User: The target is an ADF-H domain-containing protein from Percomorphaceae.

Target sequence: MTSGVKVADEVKDIYNLMKVVKTDADEKERIRLVILKIDGDIQVEKLYRAKDLDGIDDFFKFVMSLLPENECRYYLYDCHFVNQESKKEELVFMTWCPDNAQIKARMTYSSSKSALSKVFVGIKHDMQLNDPAENNRECFAEKLEKGGKKVQSLEGVPLRG

Starting nanobody, numbered sequentially along the chain: EVQLVESGGGLVQAGGSLRLFCAASGFNFIYHIMAWLRQAPGKRREWVAYIRVFGSAKYADSVRDRFTISRDNAKNTVSLQMNSLKPEDTAIYFCAAIDVVYGSGRIREESFQHWGQGTQVTVSS

Predicted structure:
């Protein structure tokens, strides 16, 4: 079932920028993470550019720390990782709906997801996240692999074994 | 250094046309919504038109169907084609930019981060 929730224009613009603008952009202005919420429409709650991340030693851990224990959110994550083949910079659409969130919120975010899927045409990764215990480097790497090449590092930090 | 440099202004007869240009440098143009605003003598600055990063445009009611805003992301330029000009269009026209992240909802003058110096347009009757 789909809700009637619409996607704000800036979300569409930001996704398309993240998808197409990689090598021609000022690297410090590169959008690395977008947090989306439903407040009438699906809209941007917070955005992080590369320059906003000065002093953050482990960007992956930082991203995981932004998944609230009892609230739902959507994320666009410009995930940088190295697999057996090469260095990758791939967009990940994350839906975060933890069991501790209110039932109404979980239903709203679940039924509204299709509106974003229609906007995020061609996205490389679409991940459903529900369990804080799985918000770790190894579990995330398995989702990136999808049975393919092994991930060797996430955001510059090697995986353990 | 951030720069927005307007050109193309001048004197024109009512009913005539002008095309304004704005050259941008010193910031990442493709992440910015671009706009034209204008200020007539003794009046407040008012919004004229803006164009989103991939070309969706909006216009103030007073210029709808007469003005066309466009952008060239390869050349970092924005232009305003002004047709059927009226004496009421006489103003200093400013090019302005706002980061796309601030472009939700109604865009207001105080939201713009970068401004040009302006170019004079005078429409004689």
């Amino acid at each position: 079932m789909t809700s009637g929730v619409k996607v704000a224009d800036e979300v569409k613009d930001i996704y398309n920028l993240m998808k197409v603008v990689k090598t021609d952009a000022d690297e410090k202005e590169r959008i690395r993470l977008v947090i989306l919420k439903i407040d009438g429409d699906i809209q941007v709650e917070k955005l992080y550019r590369a320059k906003d991340l000065d002093g953050i030693d482990d960007f992956f851990k930082f991203v995981m720390s932004l998944l609230p224990e009892n609230e739902c959110r959507y994320y666009l994550y410009d995930c940088h990782f190295v697999n057996q083949e090469s260095k990758k910079e791939e967009l990940v659409f994350m839906t975060w709906c933890p069991d501790n969130a209110q039932i109404k919120a979980r239903m709203t975010y679940s039924s509204s997801k299709s509106a974003l899927s229609k906007v995020f045409v061609g996205i490389k990764h679409d991940m459903q996240l529900n369990d804080p215990a799985e918000n770790n480097r190894e579990c995330f790497a398995e989702k990136l692999e999808k049975g393919g090449k092994k991930v060797q590092s996430l955001e510059g930090v090697p995986l353990r074994g | 250094e951030v720069q927005l440099v307007e050109s193309g202004g001048g004197l024109v007869q009512a009913g005539g046309s002008l095309r304004l240009f704005c050259a941008a440098s010193g910031f990442n143009f493709i992440y910015h919504i671009m706009a034209w605003l204008r200020q007539a003598p003794g009046k407040r600055r008012e919004w004229v038109a803006y164009i989103r990063v991939f070309g969706s445009a909006k216009y103030a009611d007073s210029v709808r169907d007469r003005f066309t805003i466009s952008r060239d992301n390869a050349k970092n330029t924005v232009s305003l084609q002004m047709n059927s000009l009226k004496p009421e269009d006489t103003a200093i026209y400013f090019c302005a930019a706002i980061d796309v992240v601030y472009g939700s909802g109604r865009i207001r003058e105080e939201s713009f981060q970068h401004w040009g110096q302006g170019t004079q347009v005078t429409v004689s009757s």

Reply: All structures and binding changes here are computed predictions, with no measurement to confirm them.

User: The first trial is Y31E, in the binder's CDR1. Would you call the result a stronger or weaker binder?

Reply: Weaker, by prediction, so the start remains the working design. Y31 rests against target L17, A25, E29 and I31, whereas the variant cannot be placed reliably. Glutamate probably suits neither the hydrophobic side chains nor the negative charge of that patch.

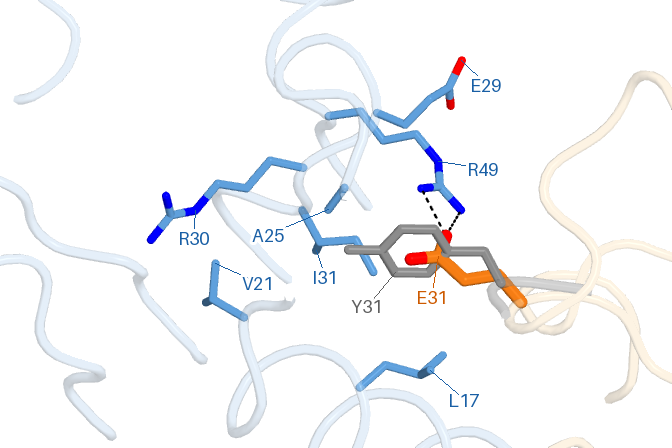
Y31E beside target L17, A25, E29 and I31, with the old side chain gray, the new one orange and target residues blue. These views use one predicted model apiece and draw its polar contacts as dashes; the description keeps to bonds found in a majority of the models.

User: How does Y31L/R52I affect the thermodynamic favourability of binding?

Reply: It is predicted to go down, and the pair is dropped. Besides removing the CDR1 ring, it takes away CDR2's R52, which touches target D9 and forms a salt bridge with D13. No dependable binding geometry emerges, and neither substitution can be blamed alone.

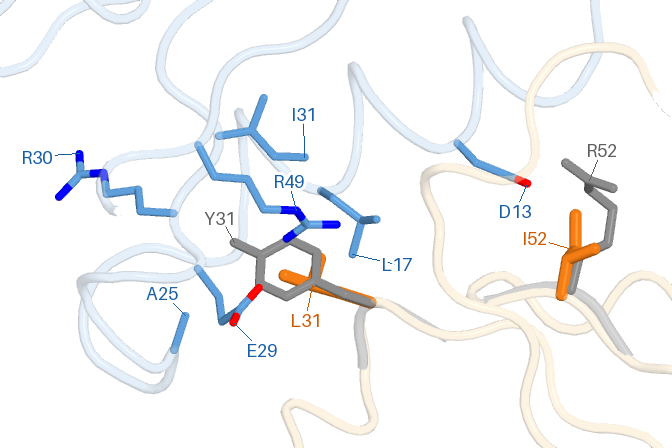
Y31L/R52I laid onto the earlier design's pose, near target D13, L17, E29 and I31.

User: Would V101Y, in CDR3, outcompete the working design for the target?

Reply: Yes, it is predicted to, and V101Y is carried forward. Valine touches target L47, while tyrosine lies against V44, perhaps because the larger side chain reaches further over the target's strand. Binder F54 and V100 also gain contacts with target D13 and L17 respectively, though binder S104 stops packing against target E10.

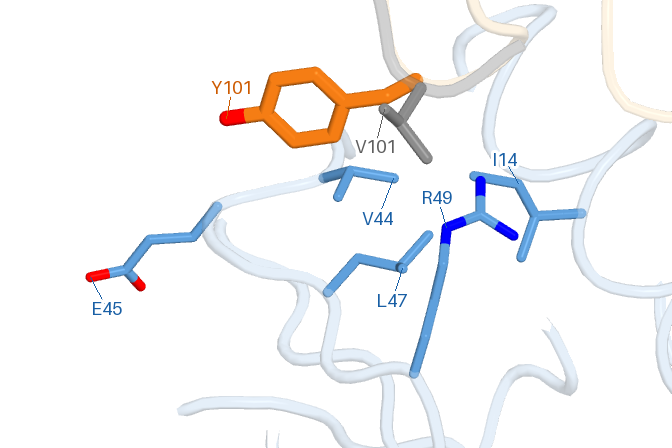
V101Y with target I14, V44, E45 and L47.

User: Predict the effect of V53P, in CDR2, on complex formation.

Reply: It is predicted to be favoured, so V53P joins the working design. Both residues touch target D13, and the differences lie elsewhere. Binder F54 trades target D13 for V20, binder Y101 adds target L47, and binder V100 leaves target I14. Proline may act by adjusting the loop's shape.

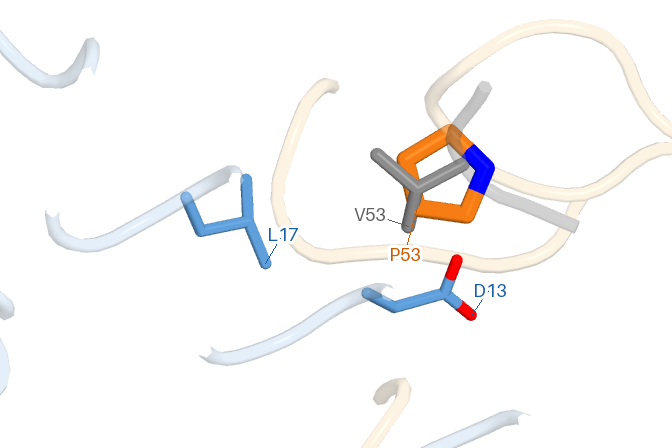
V53P next to target D13 and L17.

User: Is Y31F bad news for binding?

Reply: Yes, the prediction is weaker binding, and Y31 stays. Tyrosine now contacts target L17, V21, E29 and I31, and hydrogen bonds to the E29 backbone. Phenylalanine, lacking the hydroxyl, loses that bond and the I31 contact. Binder D99 also comes close to the like-charged target E29, which may add to the cost.

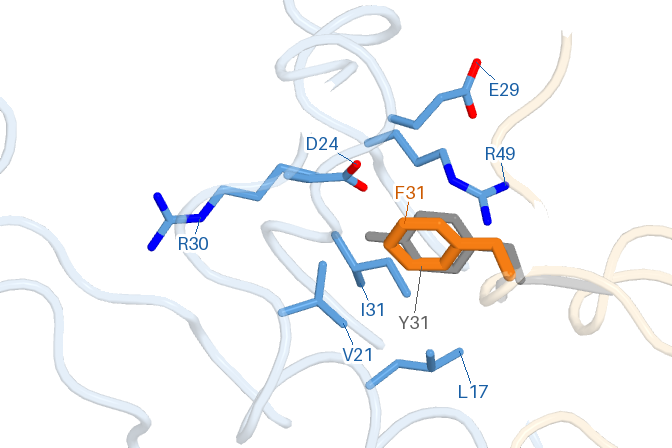
Y31F among target L17, V21, E29 and I31.

User: Thinking about F54I in CDR2. Worth it?

Reply: Probably not; binding is predicted to fall steeply. F54 lies on target helix residues N16, L17 and V20, and the isoleucine variant has no trustworthy placement. A branched side chain probably cannot cover that surface as a flat ring does.

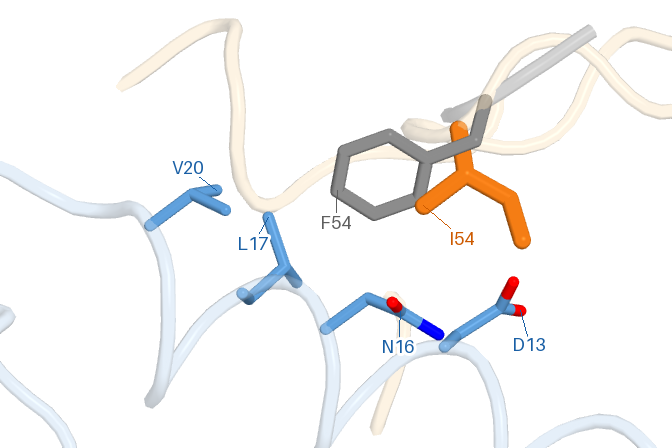
F54I against target N16, L17 and V20.

User: Would F54G make a stronger or weaker binder?

Reply: Much weaker, according to the prediction. Glycine removes the whole side chain that covers target N16, L17 and V20, and may loosen the loop too. Again, where the binder would sit is uncertain.

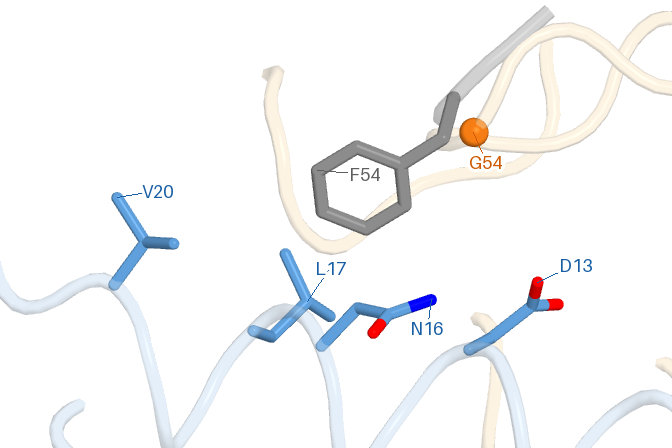
F54G with target D13, N16, L17 and V20.

User: What does F54L do to the favourability of binding?

Reply: Computed favourability drops sharply, so F54 stays. Leucine keeps target N16 and L17 but misses V20, while binder P53 picks up target L17. Together, these three substitutions suggest that hydrophobicity is not enough without the ring's size and shape.

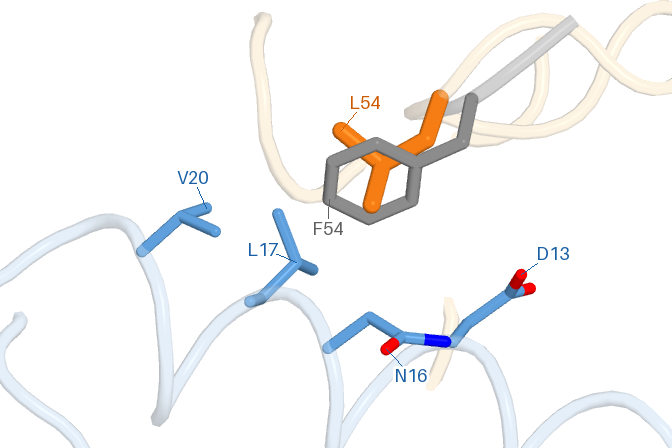
F54L beside target N16, L17 and V20.

User: Would Y101P outcompete the working design?

Reply: No, it is expected to lose by a wide margin. Y101 spans target V44, K46 and L47, whereas proline touches E10 and L47. The salt bridge from binder D99 to target R49 disappears, as do contacts from binder I30 to target L17 and binder F54 to target N16. New backbone hydrogen bonds from binder V100 and Y102 to target R49 and E10, respectively, apparently fail to compensate.

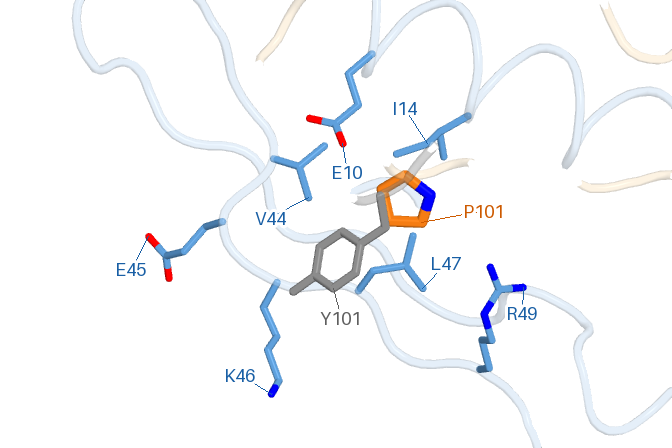
Y101P with target E10, V44, K46, L47 and R49.

User: What is the outlook for complex formation with S104H, in CDR3?

Reply: It is predicted to be favoured, and S104H enters the working design. Serine at this stage only rests against target E10. Histidine keeps that contact, hydrogen bonds to E10 and reaches target Q43, so a longer polar side chain seems to suit this polar spot. Binder V100 also gains target D13.

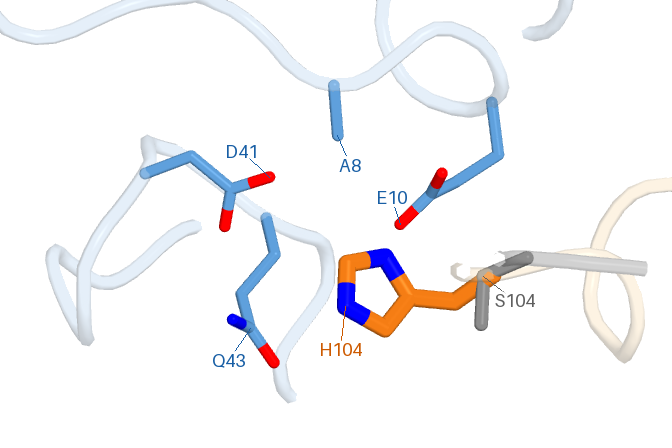
S104H near target E10, D41 and Q43.

User: With H104 in place, is Y31F bad news?

Reply: Yes, modelled binding weakens again, so tyrosine is retained. Here Y31 touches target L17 and I31, and phenylalanine adds V21 and E29, so local contacts do not explain the result. Losses elsewhere may matter: binder R52's salt bridge to target D9, binder H104's hydrogen bond to target E10, and binder V100's contact with target D13.

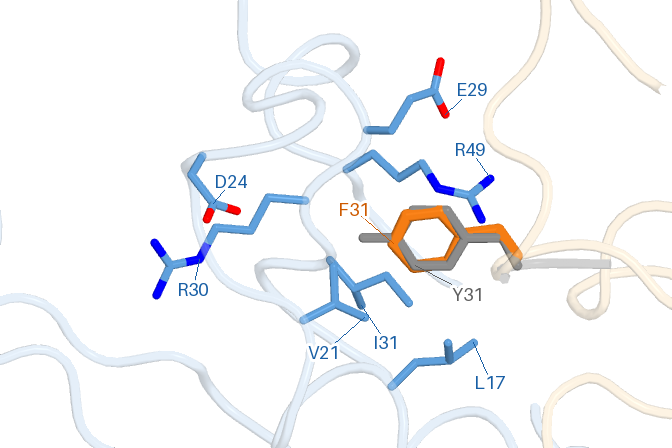
Y31F alongside target L17, V21, E29 and I31.

User: Is R52Y worth it?

Reply: Probably not; a large fall in binding is predicted, and R52 stays. Arginine forms salt bridges with target D9 and D13, while neutral tyrosine merely lies against E10 and D13. The binder shifts, and its backbone at F54, G55 and S56 hydrogen bonds to target D13. Binder P53 and V100 lose their contacts with that aspartate, and binder Y31 leaves target I31. This acidic stretch of helix appears to need a positive partner.

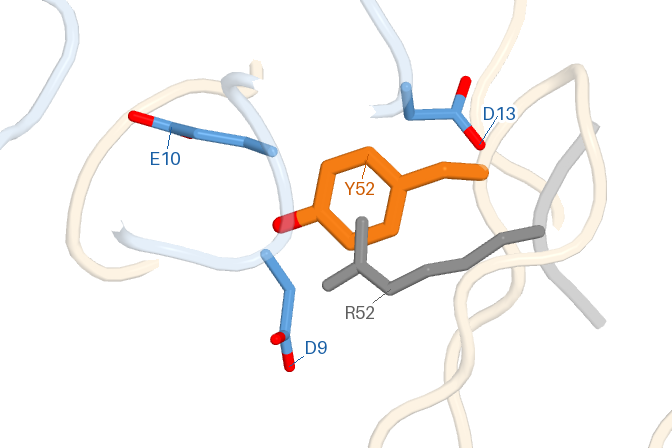
R52Y facing target D9, E10 and D13.

User: Would you call H104Y stronger or weaker?

Reply: Weaker, as predicted, so H104 is kept. Tyrosine still touches target E10 but gives up the hydrogen bond and the contact with Q43, while binder V100 moves from target D13 to L17. The bigger ring probably puts its polar group in a less useful place.

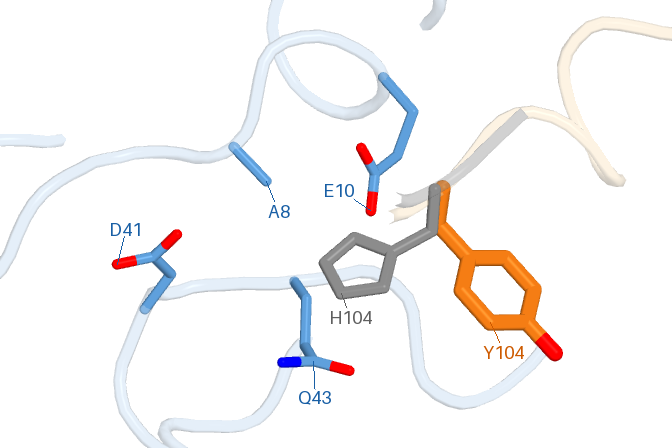
H104Y near target E10, D41 and Q43.

User: How is the favourability of binding affected by Y101E?

Reply: It is computed to go down, leaving the working design unchanged. Of tyrosine's target partners V44, K46 and L47, glutamate retains only L47, and it makes no salt bridge with the lysine. Reduced coverage of the strand is a likely cost.

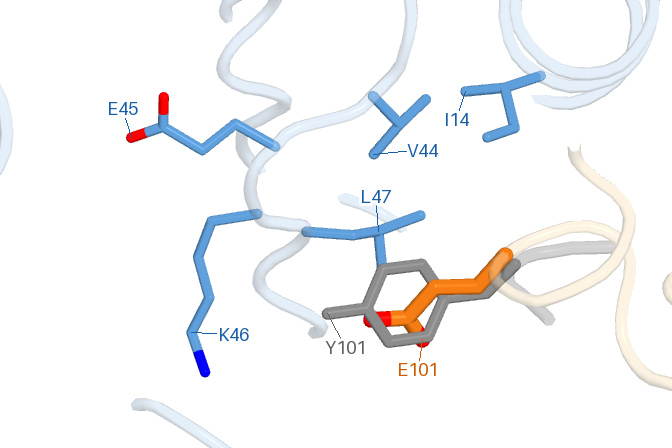
Y101E beside target V44, K46 and L47.

User: Would Y101F beat the working design to the target?

Reply: No, it is predicted to lose heavily, so Y101 stays. Phenylalanine keeps target L47 but leaves V44 and K46 for I14, I31 and R49. Binder Y31 loses target I31 while gaining a hydrogen bond to the E29 backbone, and binder R52 loses its bridge to target D9. The hydroxyl may help orient the ring, though the contacts do not explain why phenylalanine costs more than glutamate.

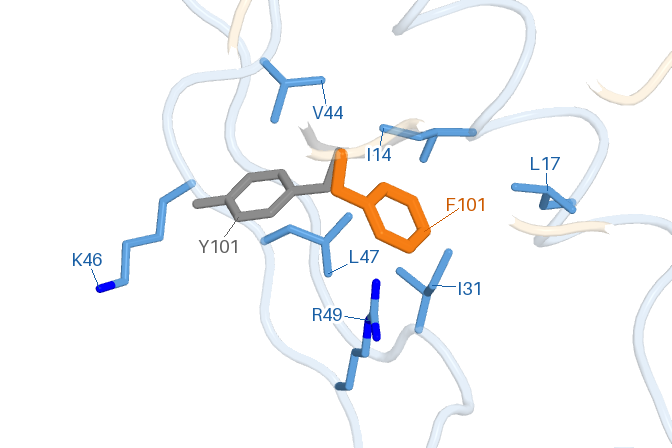
Y101F among target I14, I31, V44, K46, L47 and R49.

User: Predict how N28T/P53N, in CDR1 and CDR2, affects complex formation.

Reply: It is predicted to be favoured, and both substitutions are kept. N28 hydrogen bonds to target D26, whereas threonine only grazes D26 and E29. Binder position 53 touches target D13 either way. Binder V100 exchanges target D13 for E10, and binder R52 loses its salt bridge to target D9. These contacts do not account for the gain, and neither substitution can be credited separately.

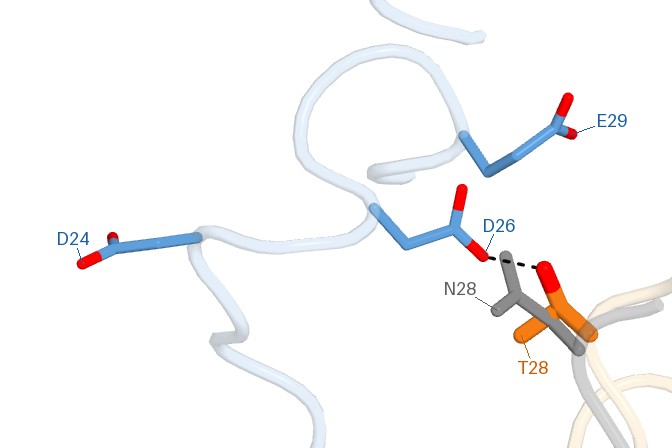
N28T near target D24, D26 and E29.

User: Which design comes out best overall?

Reply: The one carrying N28T/V53N/V101Y/S104H relative to the start. It is predicted to bind far better than the starting nanobody, and its interface is modelled with confidence.

Its sequence is: EVQLVESGGGLVQAGGSLRLFCAASGFTFIYHIMAWLRQAPGKRREWVAYIRNFGSAKYADSVRDRFTISRDNAKNTVSLQMNSLKPEDTAIYFCAAIDVYYGHGRIREESFQHWGQGTQVTVSS

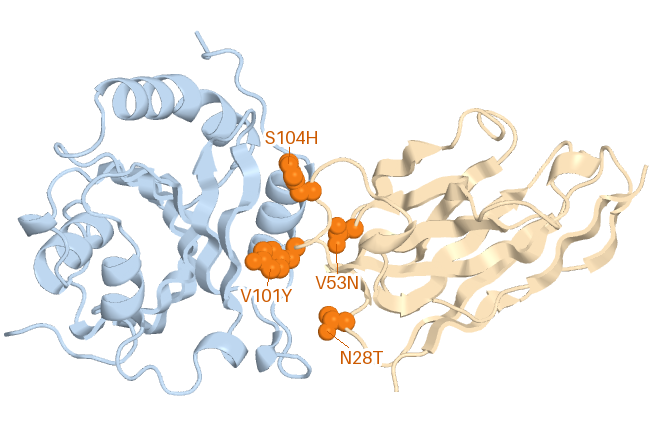
The whole final complex, with the target pale blue, the binder pale orange and side chains that differ from the start as orange spheres.

User: What does this target want from a binder?

Reply: The predictions favour aromatic side chains at three binder positions. Y31 covers target L17, V21 and I31 and hydrogen bonds to the E29 backbone, F54 lies on target N16, L17 and V20, and Y101 spans target V44, K46 and L47. Binder I30 and V100 add smaller hydrophobic contacts alongside.

Around these, they favour complementary polar groups: binder R52 for target D13, and binder H104 for target E10 and Q43. Binder D99 pairs with target R49, though no trial changes it. Binder position 53 seems more permissive, touching target D13 as valine, proline or asparagine.

They argue against removing the positive charge at binder position 52, placing glutamate at 31 or 101, putting proline at 101 or tyrosine at 104, and replacing the ring at 54 with an aliphatic side chain or glycine. Even phenylalanine is predicted to weaken binding at 31 and 101, so both are best left as tyrosine.